Mutating an antibody Fv against a bacterial cysteine-rich CPCC domain-containing protein

The surface that the antibody covered on this bacterial cysteine-rich CPCC domain-containing protein ran from a positively charged stretch near the N-terminus, across short acidic strands and the cysteine-containing turn between them, to a helix near the C-terminus. None of these binders was made or tested, so all structures and outcomes are computed predictions.

Target sequence: MMQEKESRLPCPCCESLTIGVRDDYEICPVCGWEDDPVQSDDPTFAGGANQSSLNEARKHWQTTRTKVH

Starting Fv: VH: EVQLVESGGGLVQPGGSLRLSCAASGFPGPIPTLHWVRQAPGKGLEWVAVIFARWGSQAYADSVKGRFTISADTSKNTAYLQMNSLRAEDTAVYYCARRRLDSGILSAYWGQGTLVTVSS VL: DIQMTQSPSSLSASVGDRVTITCRASQDIRDMLAWYQQKPGKAPKLLIYSADILQSGVPSRFSGSGSGTDFTLTISSLQPEDFATYYCQQEKRRKQTFGQGTKVEIK

This is the structural model for those sequences.
Amino acid sequence: MMQEKESRLPCPCCESLTIGVRDDYEICPVCGWEDDPVQSDDPTFAGGANQSSLNEARKHWQTTRTKVH
Amino acid sequence: EVQLVESGGGLVQPGGSLRLSCAASGFPGPIPTLHWVRQAPGKGLEWVAVIFARWGSQAYADSVKGRFTISADTSKNTAYLQMNSLRAEDTAVYYCARRRLDSGILSAYWGQGTLVTVSS
Amino acid sequence: DIQMTQSPSSLSASVGDRVTITCRASQDIRDMLAWYQQKPGKAPKLLIYSADILQSGVPSRFSGSGSGTDFTLTISSLQPEDFATYYCQQEKRRKQTFGQGTKVEIK
């Protein structure tokens, strides 16, 4: 049995523990962010695997969570 | 109470067009990541398309690329599949599907499907 | 693209039998594999995600194993309600392809 089975890394966008291997284009099942190493290395870069940049995605995600009523 | 409901299926001639809708209800909050999956009569599941509406990203199966377009209207919590240049082999029940993390559990949600028949 | 190959395509079994279904990915997908059950006229139902995590409400006779490219779904003691078609699906990439399915029929 793999010891790291439940060891997960936070999604670069939503921080949910959903990523198994960083920078390998894994899809976060919570928010849909594709873990593109270019966009992780440059959070201002748009048009990679995700059309939005990581900075834009993080801001949108944080805004959604803070407006819960 | 969480639901995905497909609509827009029907009978269409080869070369024709249809637009499918997937209306999401009971989901708290933002634009979902949505997949379309189809199943021809008596056949297996075939993944068709995905939209990541928040990040402006889509992907398509090679069998439909260039003919089908997935889109979303976030204000209506609805995804769409525009199907053009339809062929007999596109005949299938079309499902929309979504995954959601809820209290640490990844749940899967599927609609009941909508039938598309492409026939002369 | 990642291709998923299931084996067998169909099988016949009796209530109480141990059933094993395999799925092979054309590339390493780590543990990013789901198993679904589908009955005629119904949408697929998620049984197992992340290769071996049992979905809430799914009986413990279902289990999954594997990592990388080779995966197994096991039903330890087949019940009447388990006669269905089973699919694996990879979730590593955005093109989330399915295996061709395994139909489990009553013997």
């Amino acid at each position: 049995m793999m010891q790291e089975k439940e060891s997960r890394l936070p999604c670069p966008c939503c921080e949910s523990l959903t990523i198994g291997v960083r920078d390998d284009y894994e899809i976060c099942p919570v928010c849909g962010w594709e873990d593109d190493p270019v966009q992780s290395d440059d959070p201002t870069f748009a048009g990679g695997a995700n059309q939005s940049s990581l900075n834009e995605a993080r801001k949108h995600w944080q805004t959604t969570r803070t407006k819960v009523h | 109470e969480v639901q995905l409901v497909e609509s827009g299926g029907g009978l269409v001639q080869p070369g024709g067009s249809l637009r499918l809708s997937c209306a999401a209800s009971g989901f708290p909050g933002p634009i979902p990541t949505l997949h379309w999956v189809r199943q021809a009569p008596g056949k297996g599941l075939e993944w068709v398309a995905v939209i990541f509406a928040r990040w402006g990203s889509q992907a398509y199966a090679d069998s439909v690329k260039g003919r089908f377009t997935i889109s979303a209207d976030t204000s209506k919590n609805t995804a769409y599949l525009q199907m053009n240049s339809l062929r007999a082999e596109d005949t299938a029940v079309y499902y929309c599907a979504r995954r959601r993390l809820d209290s640490g559990i990844l749940s899967a949600y599927w609609g009941q499907g909508t039938l598309v028949t492409v026939s002369s | 693209d990642i291709q998923m190959t299931q084996s067998p395509s169909s099988l016949s079994a009796s209530v109480g039998d141990r059933v094993t279904i395999t799925c092979r990915a054309s590339q390493d997908i780590r543990d990013m594999l789901a198993w679904y059950q589908q009955k005629p006229g119904k949408a697929p139902k998620l049984l197992i995600y992340s290769a071996d995590i049992l979905q809430s409400g799914v009986p413990s006779r279902f289990s999954g194993s594997g990592s990388g490219t080779d995966f197994t779904l096991t039903i330890s003691s087949l019940q009447p309600e388990d006669f269905a078609t089973y699919y694996c699906q990879q979730e590593k990439r955005r093109k989330q392809t399915f295996g061709q399915g395994t139909k489990v029929e009553i013997k």

Residues are numbered sequentially along each chain, without an antibody numbering scheme. At the start, the heavy chain lay over the target's P29 to W33 and reached its helix, while the light chain faced target K5, R8, D24, E26 and E34. Each round mutated the current lead, initially this starting design.

Round 1 assessed heavy-chain L101N, and the binder was predicted to underperform the current lead. In CDR-H3, the leucine had rested against target V30. Asparagine is similar in size but polar, and may have suited that spot less well. The variant could not be placed reliably, so its contacts were unknown.

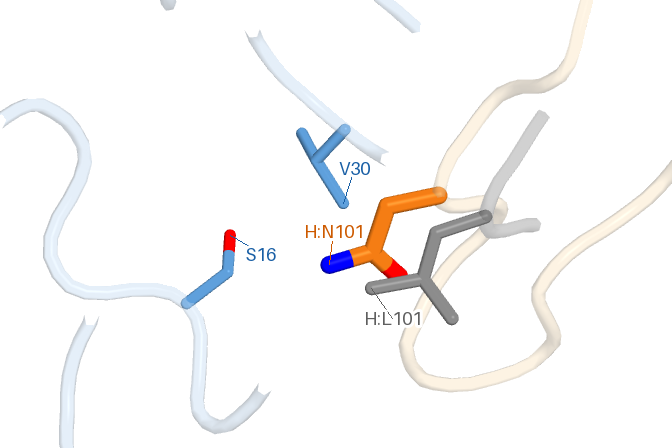
Heavy-chain L101N near target S16 and V30, with the old side chain in gray, the new one in orange and target residues in blue. These views use one predicted model apiece and draw its polar contacts as dashes; the discussion ignores those that don't recur across predictions.

In round 2, light-chain K92W hindered predicted binding. This CDR-L3 lysine had formed salt bridges with target D24 and E26. No dependable pose emerged, but a bulky, uncharged tryptophan was plausibly a poor partner for those carboxylates.

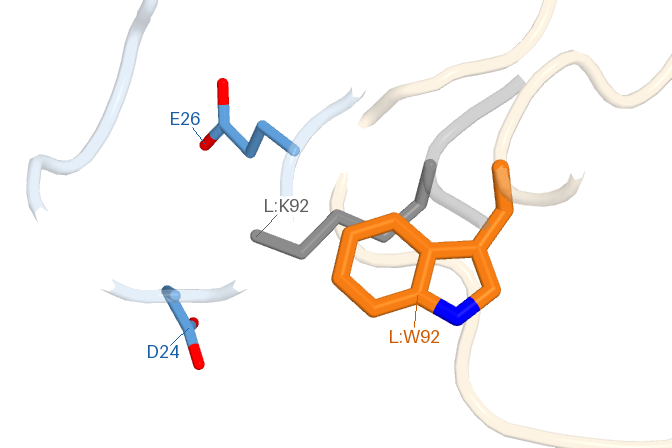
Light-chain K92W beside target D24 and E26.

The round 3 binder, with heavy-chain G56S and light-chain K92I/R94H, was a weaker predicted hit than the current lead. G56 had only grazed target Q51, whereas R94 had lain against target I27 and paired with E34. Giving up positive charge at both 92 and 94 may have hurt, but the pose was uncertain and no mutation could be singled out.

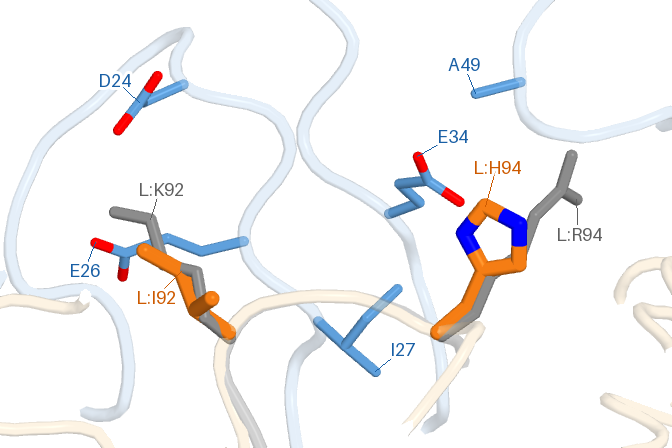
Light-chain K92I/R94H near target D24, E26, I27 and E34, with the variant laid onto the earlier design's pose.

In round 4, light-chain R30W yielded a binder expected to grip the target less firmly. The CDR-L1 arginine had contacted target G20 and V21 and made a salt bridge with E26, although it also sat near the like-charged target R8. Tryptophan, for which no trustworthy pose was found, may have been too large and nonpolar here.

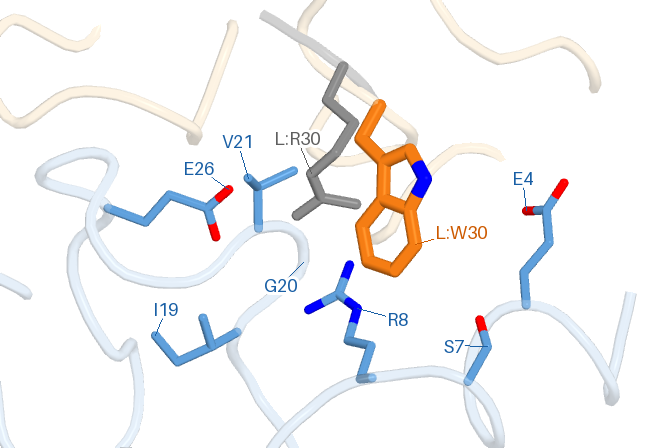
Light-chain R30W among target R8, G20, V21 and E26.

With heavy-chain L106V in round 5, predicted binding held steady. The CDR-H3 leucine had leaned on target P29, while the shorter valine made no consistent contact, and heavy-chain L101 lost touch with target V30. Neither contact appeared essential. A tie did not replace the current lead, so L106 stayed.

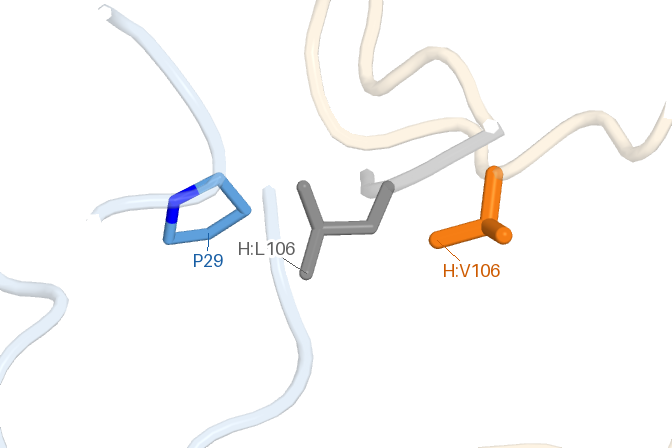
Heavy-chain L106V next to target P29.

Round 6 assessed heavy-chain G56Y, and the binder was predicted to perform like the current lead. Where the CDR-H2 glycine had brushed target Q51, tyrosine settled against it. There was apparently room for a ring, but the extra contact brought no clear gain, and the glycine was kept.

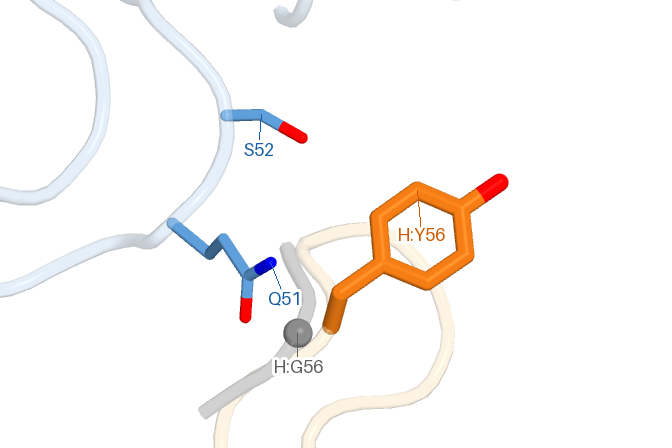
Heavy-chain G56Y near target Q51 and S52.

In round 7, heavy-chain F52L/L106K with light-chain K92R hindered predicted binding. F52, in CDR-H2, had covered target I27 and G32. The mutations removed its ring, put a charge where L106 had met target P29, and reshaped the charged group facing target D24 and E26. Any of these could have mattered, and the model gave no reliable pose.

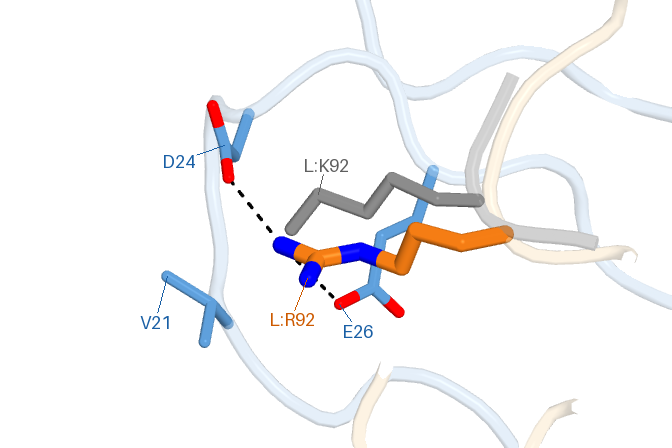
Light-chain K92R near target V21, D24 and E26.

The round 8 binder, with heavy-chain G56A and light-chain I53R/R94M, was a weaker predicted hit than the current lead. In CDR-L2, I53 had rested on target K5, so arginine risked repulsion there, and methionine could not reproduce the salt bridge from R94 to target E34. Both explanations remained guesses, since the mutations came together and the binder's placement was unresolved.

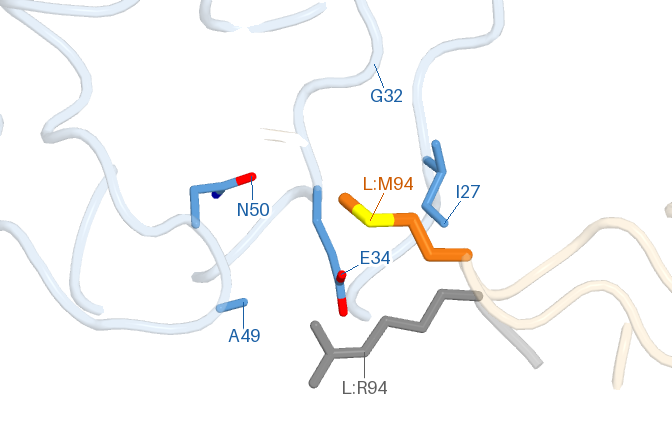
Light-chain R94M near target I27, E34 and N50.

In round 9, heavy-chain R54S yielded a binder expected to grip the target far more firmly, and it became the current lead. The CDR-H2 arginine had lain against H60 and W61 on the target's helix, whereas serine sat against W61 and T64. Light-chain K92 gained hydrogen bonds to the target backbone at D24 and I27, while heavy-chain W55 lost contact with target C13, Q51 and S52. Removing a long, charged side chain may have let the whole Fv seat more comfortably.

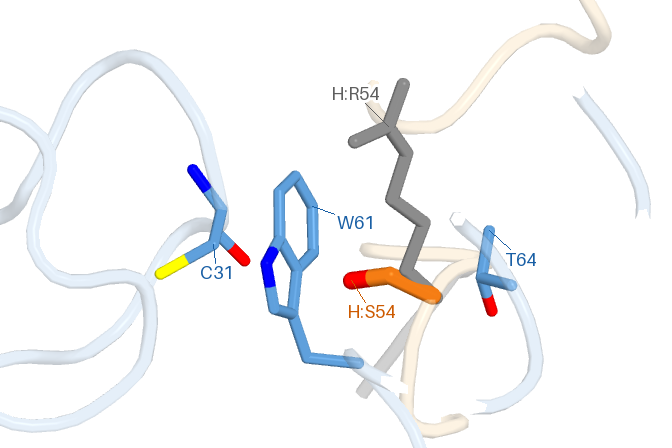
Heavy-chain R54S near target C31, W61 and T64, with the old binder laid onto the new pose.

With heavy-chain I105V in round 10, predicted binding weakened sharply. Neither side chain at this CDR-H3 position touched the target consistently, though light-chain R93 and R94 lost their packing against target E34. The contacts did not explain so large a drop, and the isoleucine may have been supporting the binder's own loops.

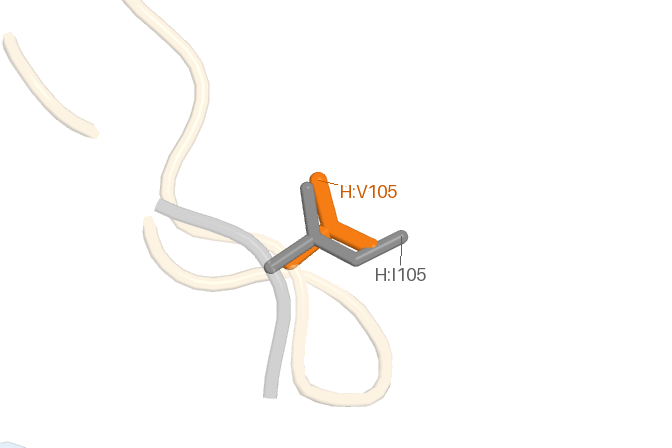
Heavy-chain I105V, with the old binder laid onto the new pose and no target residue close enough to draw.

Round 11 assessed heavy-chain T33N, and the binder was predicted to outperform the current lead, which it replaced. The CDR-H1 threonine had only skimmed target V30, but asparagine hydrogen-bonded to the backbone of target P29. Its amide probably had the reach to satisfy a carbonyl in that turn, a reminder that nonpolar residues still offer polar backbone atoms.

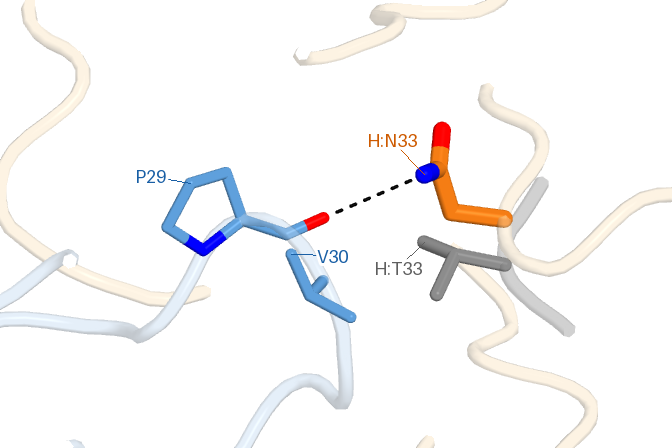
Heavy-chain T33N beside target P29 and V30.

In round 12, heavy-chain G29Y/L101D with light-chain K92R greatly hindered predicted binding. The pose shifted. In CDR-H1, tyrosine reached target R65, T66 and K67, where glycine had made no lasting contact, and position 101 moved from target V30 to S16 and the L17 backbone. R92 hydrogen-bonded to the backbone of target Y25 but lacked the lysine's links to D24, E26 and I27. Heavy-chain F52, S54 and W55 also lost contacts. The new interactions apparently did not repay the disruption, though no single mutation could be blamed.

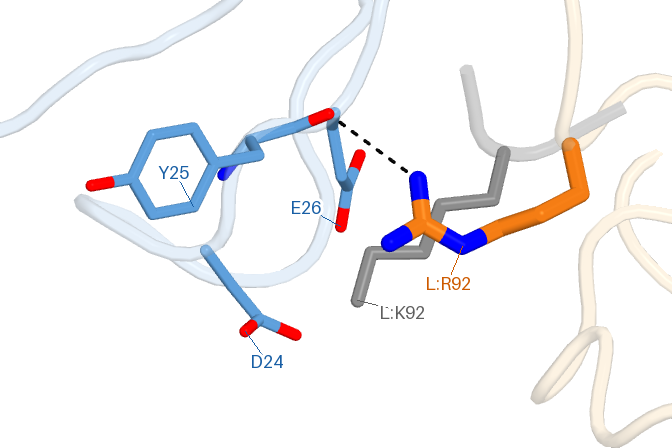
Light-chain K92R near target D24, Y25 and E26.

The round 13 binder, with heavy-chain F52Q/S57N and light-chain K92V, was a much weaker predicted hit than the current lead. F52 had spread over target I27, P29, C31 and G32, S57 had hydrogen-bonded to the G32 backbone, and K92 had held D24 by a salt bridge. Disturbing both chains' footholds may have been too much, but without a credible pose the effects could not be separated.

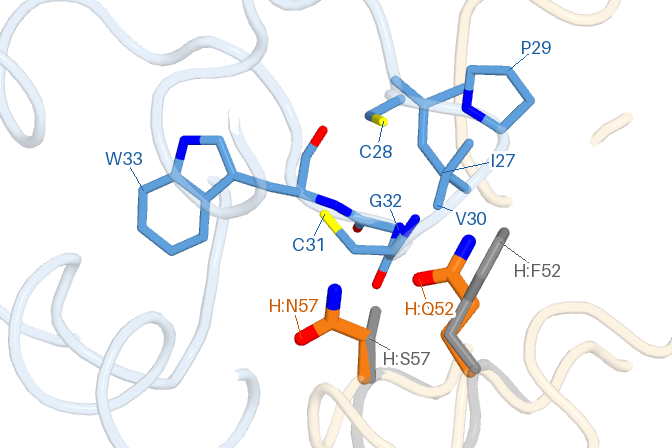
Heavy-chain F52Q/S57N near target I27, P29, C31 and G32, with the variant laid onto the earlier design's pose.

In round 14, heavy-chain A108Y yielded a binder expected to grip the target far less firmly. Neither residue at this CDR-H3 position made stable contact with the target, and heavy-chain N33 even gained a hydrogen bond to the backbone of target V30. The contacts left the loss unexplained, though a large ring might have crowded the loop's base.

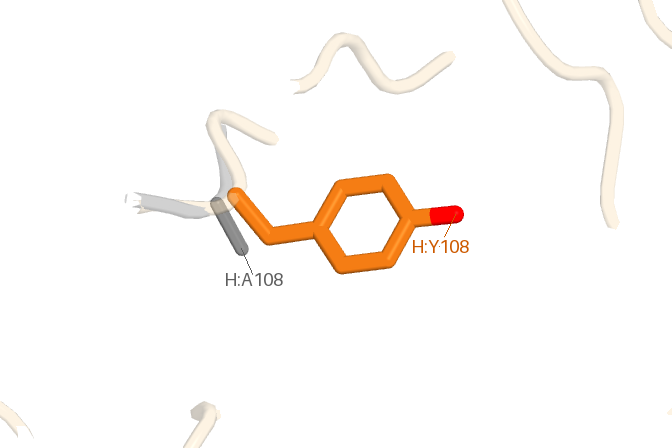
Heavy-chain A108Y, with the old binder laid onto the new pose and no target residue within drawing range.

With heavy-chain W55L and light-chain R30N/M32L in round 15, predicted binding improved, and all three were carried forward. W55 had hydrogen-bonded to the backbone of target C31 and spanned a broad patch including W33, N50, A57 and H60. Leucine nestled more compactly against C31, W33 and A57. N30 stayed on target V21 and traded the E26 salt bridge for hydrogen bonds to D24 and E26, no longer placing a positive charge near target R8. L32 rested on E26 as methionine had. Elsewhere, heavy-chain P32 gained contact with target V30 and W61, while light-chain R93 lost some packing. Closer fit and less repulsion were plausible reasons, but the credit belonged to the set.

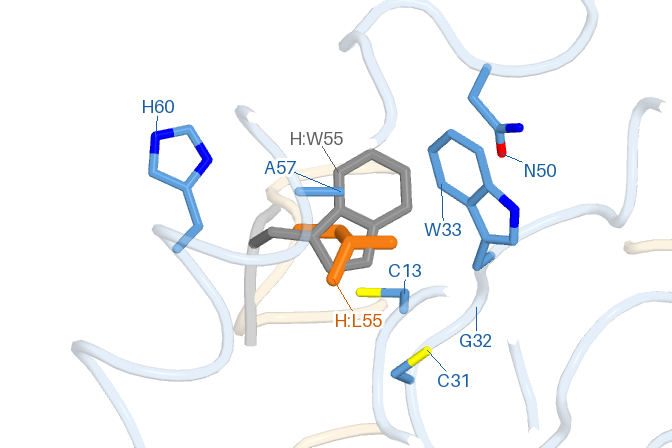
Heavy-chain W55L among target C31, W33, N50, A57 and H60.

Round 16 assessed heavy-chain L101D alone, and the binder was predicted to underperform the current lead. Leucine now lay against target S16, and aspartate did the same, so the contacts did not account for the difference. Taken with L101N, the result suggested that this position preferred a nonpolar side chain, perhaps because polar groups are costly to shield from water.

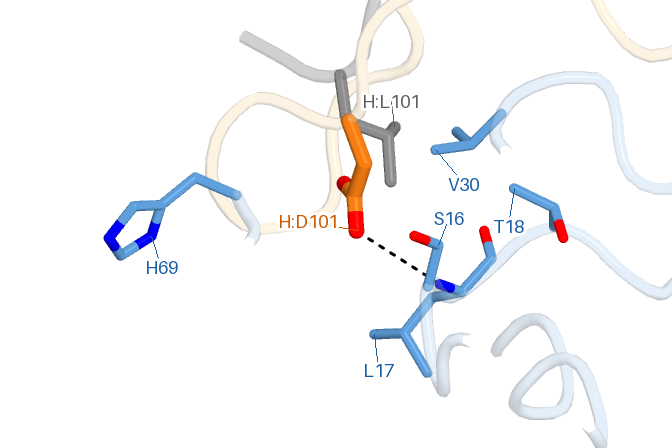
Heavy-chain L101D near target S16, L17 and V30.

In round 17, heavy-chain N33F greatly hindered predicted binding. Asparagine had been hydrogen-bonding to the backbone of target P29 and V30, and phenylalanine could only press against them. Heavy-chain S54 also lost its hydrogen bond to target T64. As in round 11, the turn seemed to reward a well-placed amide, and the ring may also have nudged its neighbors out of position.

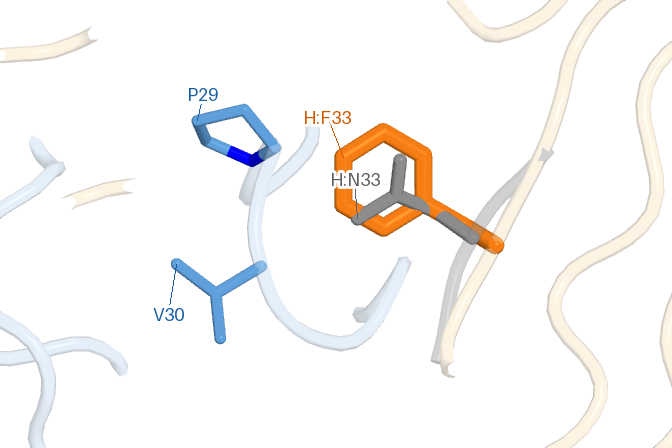
Heavy-chain N33F beside target P29 and V30.

The best design overall came from round 15, carrying heavy-chain T33N/R54S/W55L and light-chain R30N/M32L. It was predicted to bind far better than the start, with a confidently modelled interface.

Final Fv: VH: EVQLVESGGGLVQPGGSLRLSCAASGFPGPIPNLHWVRQAPGKGLEWVAVIFASLGSQAYADSVKGRFTISADTSKNTAYLQMNSLRAEDTAVYYCARRRLDSGILSAYWGQGTLVTVSS VL: DIQMTQSPSSLSASVGDRVTITCRASQDINDLLAWYQQKPGKAPKLLIYSADILQSGVPSRFSGSGSGTDFTLTISSLQPEDFATYYCQQEKRRKQTFGQGTKVEIK

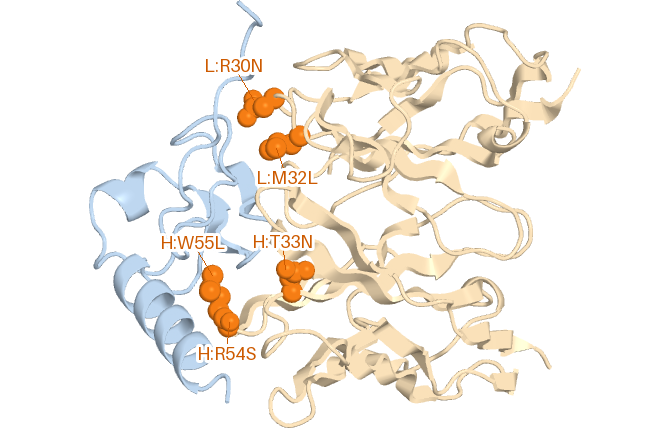
The final complex, with the target in pale blue, the binder in pale orange and side chains that differ from the start as orange spheres.

On the heavy chain, the predictions favored asparagine at 33 for the backbone of target P29 and V30, and a small serine at 54 against target W61 and T64. Between those sites, the favored design had nonpolar side chains, F52 over target C31 and G32 and L55 against C31, W33 and A57, although neither was tested alone. Leucine was preferred at 101, while 56 and 106 each tolerated a substitution.

On the light chain, the predictions favored keeping complementary charges, with K92 facing target D24, R93 and R94 facing E34, and D31 and D52 facing R8 and K5. Of these, only K92 was mutated alone, and every variant that replaced it fared worse, even those with arginine. At 30, between the target's acidic and basic residues, a neutral asparagine was part of the favored set.

The predictions argued against bulky aromatics at heavy-chain 33 and 108 or light-chain 30 and 92, a return to arginine at heavy-chain 54, and asparagine or aspartate at heavy-chain 101. They also favored leaving heavy-chain I105 intact, even though it made no steady contact with the target.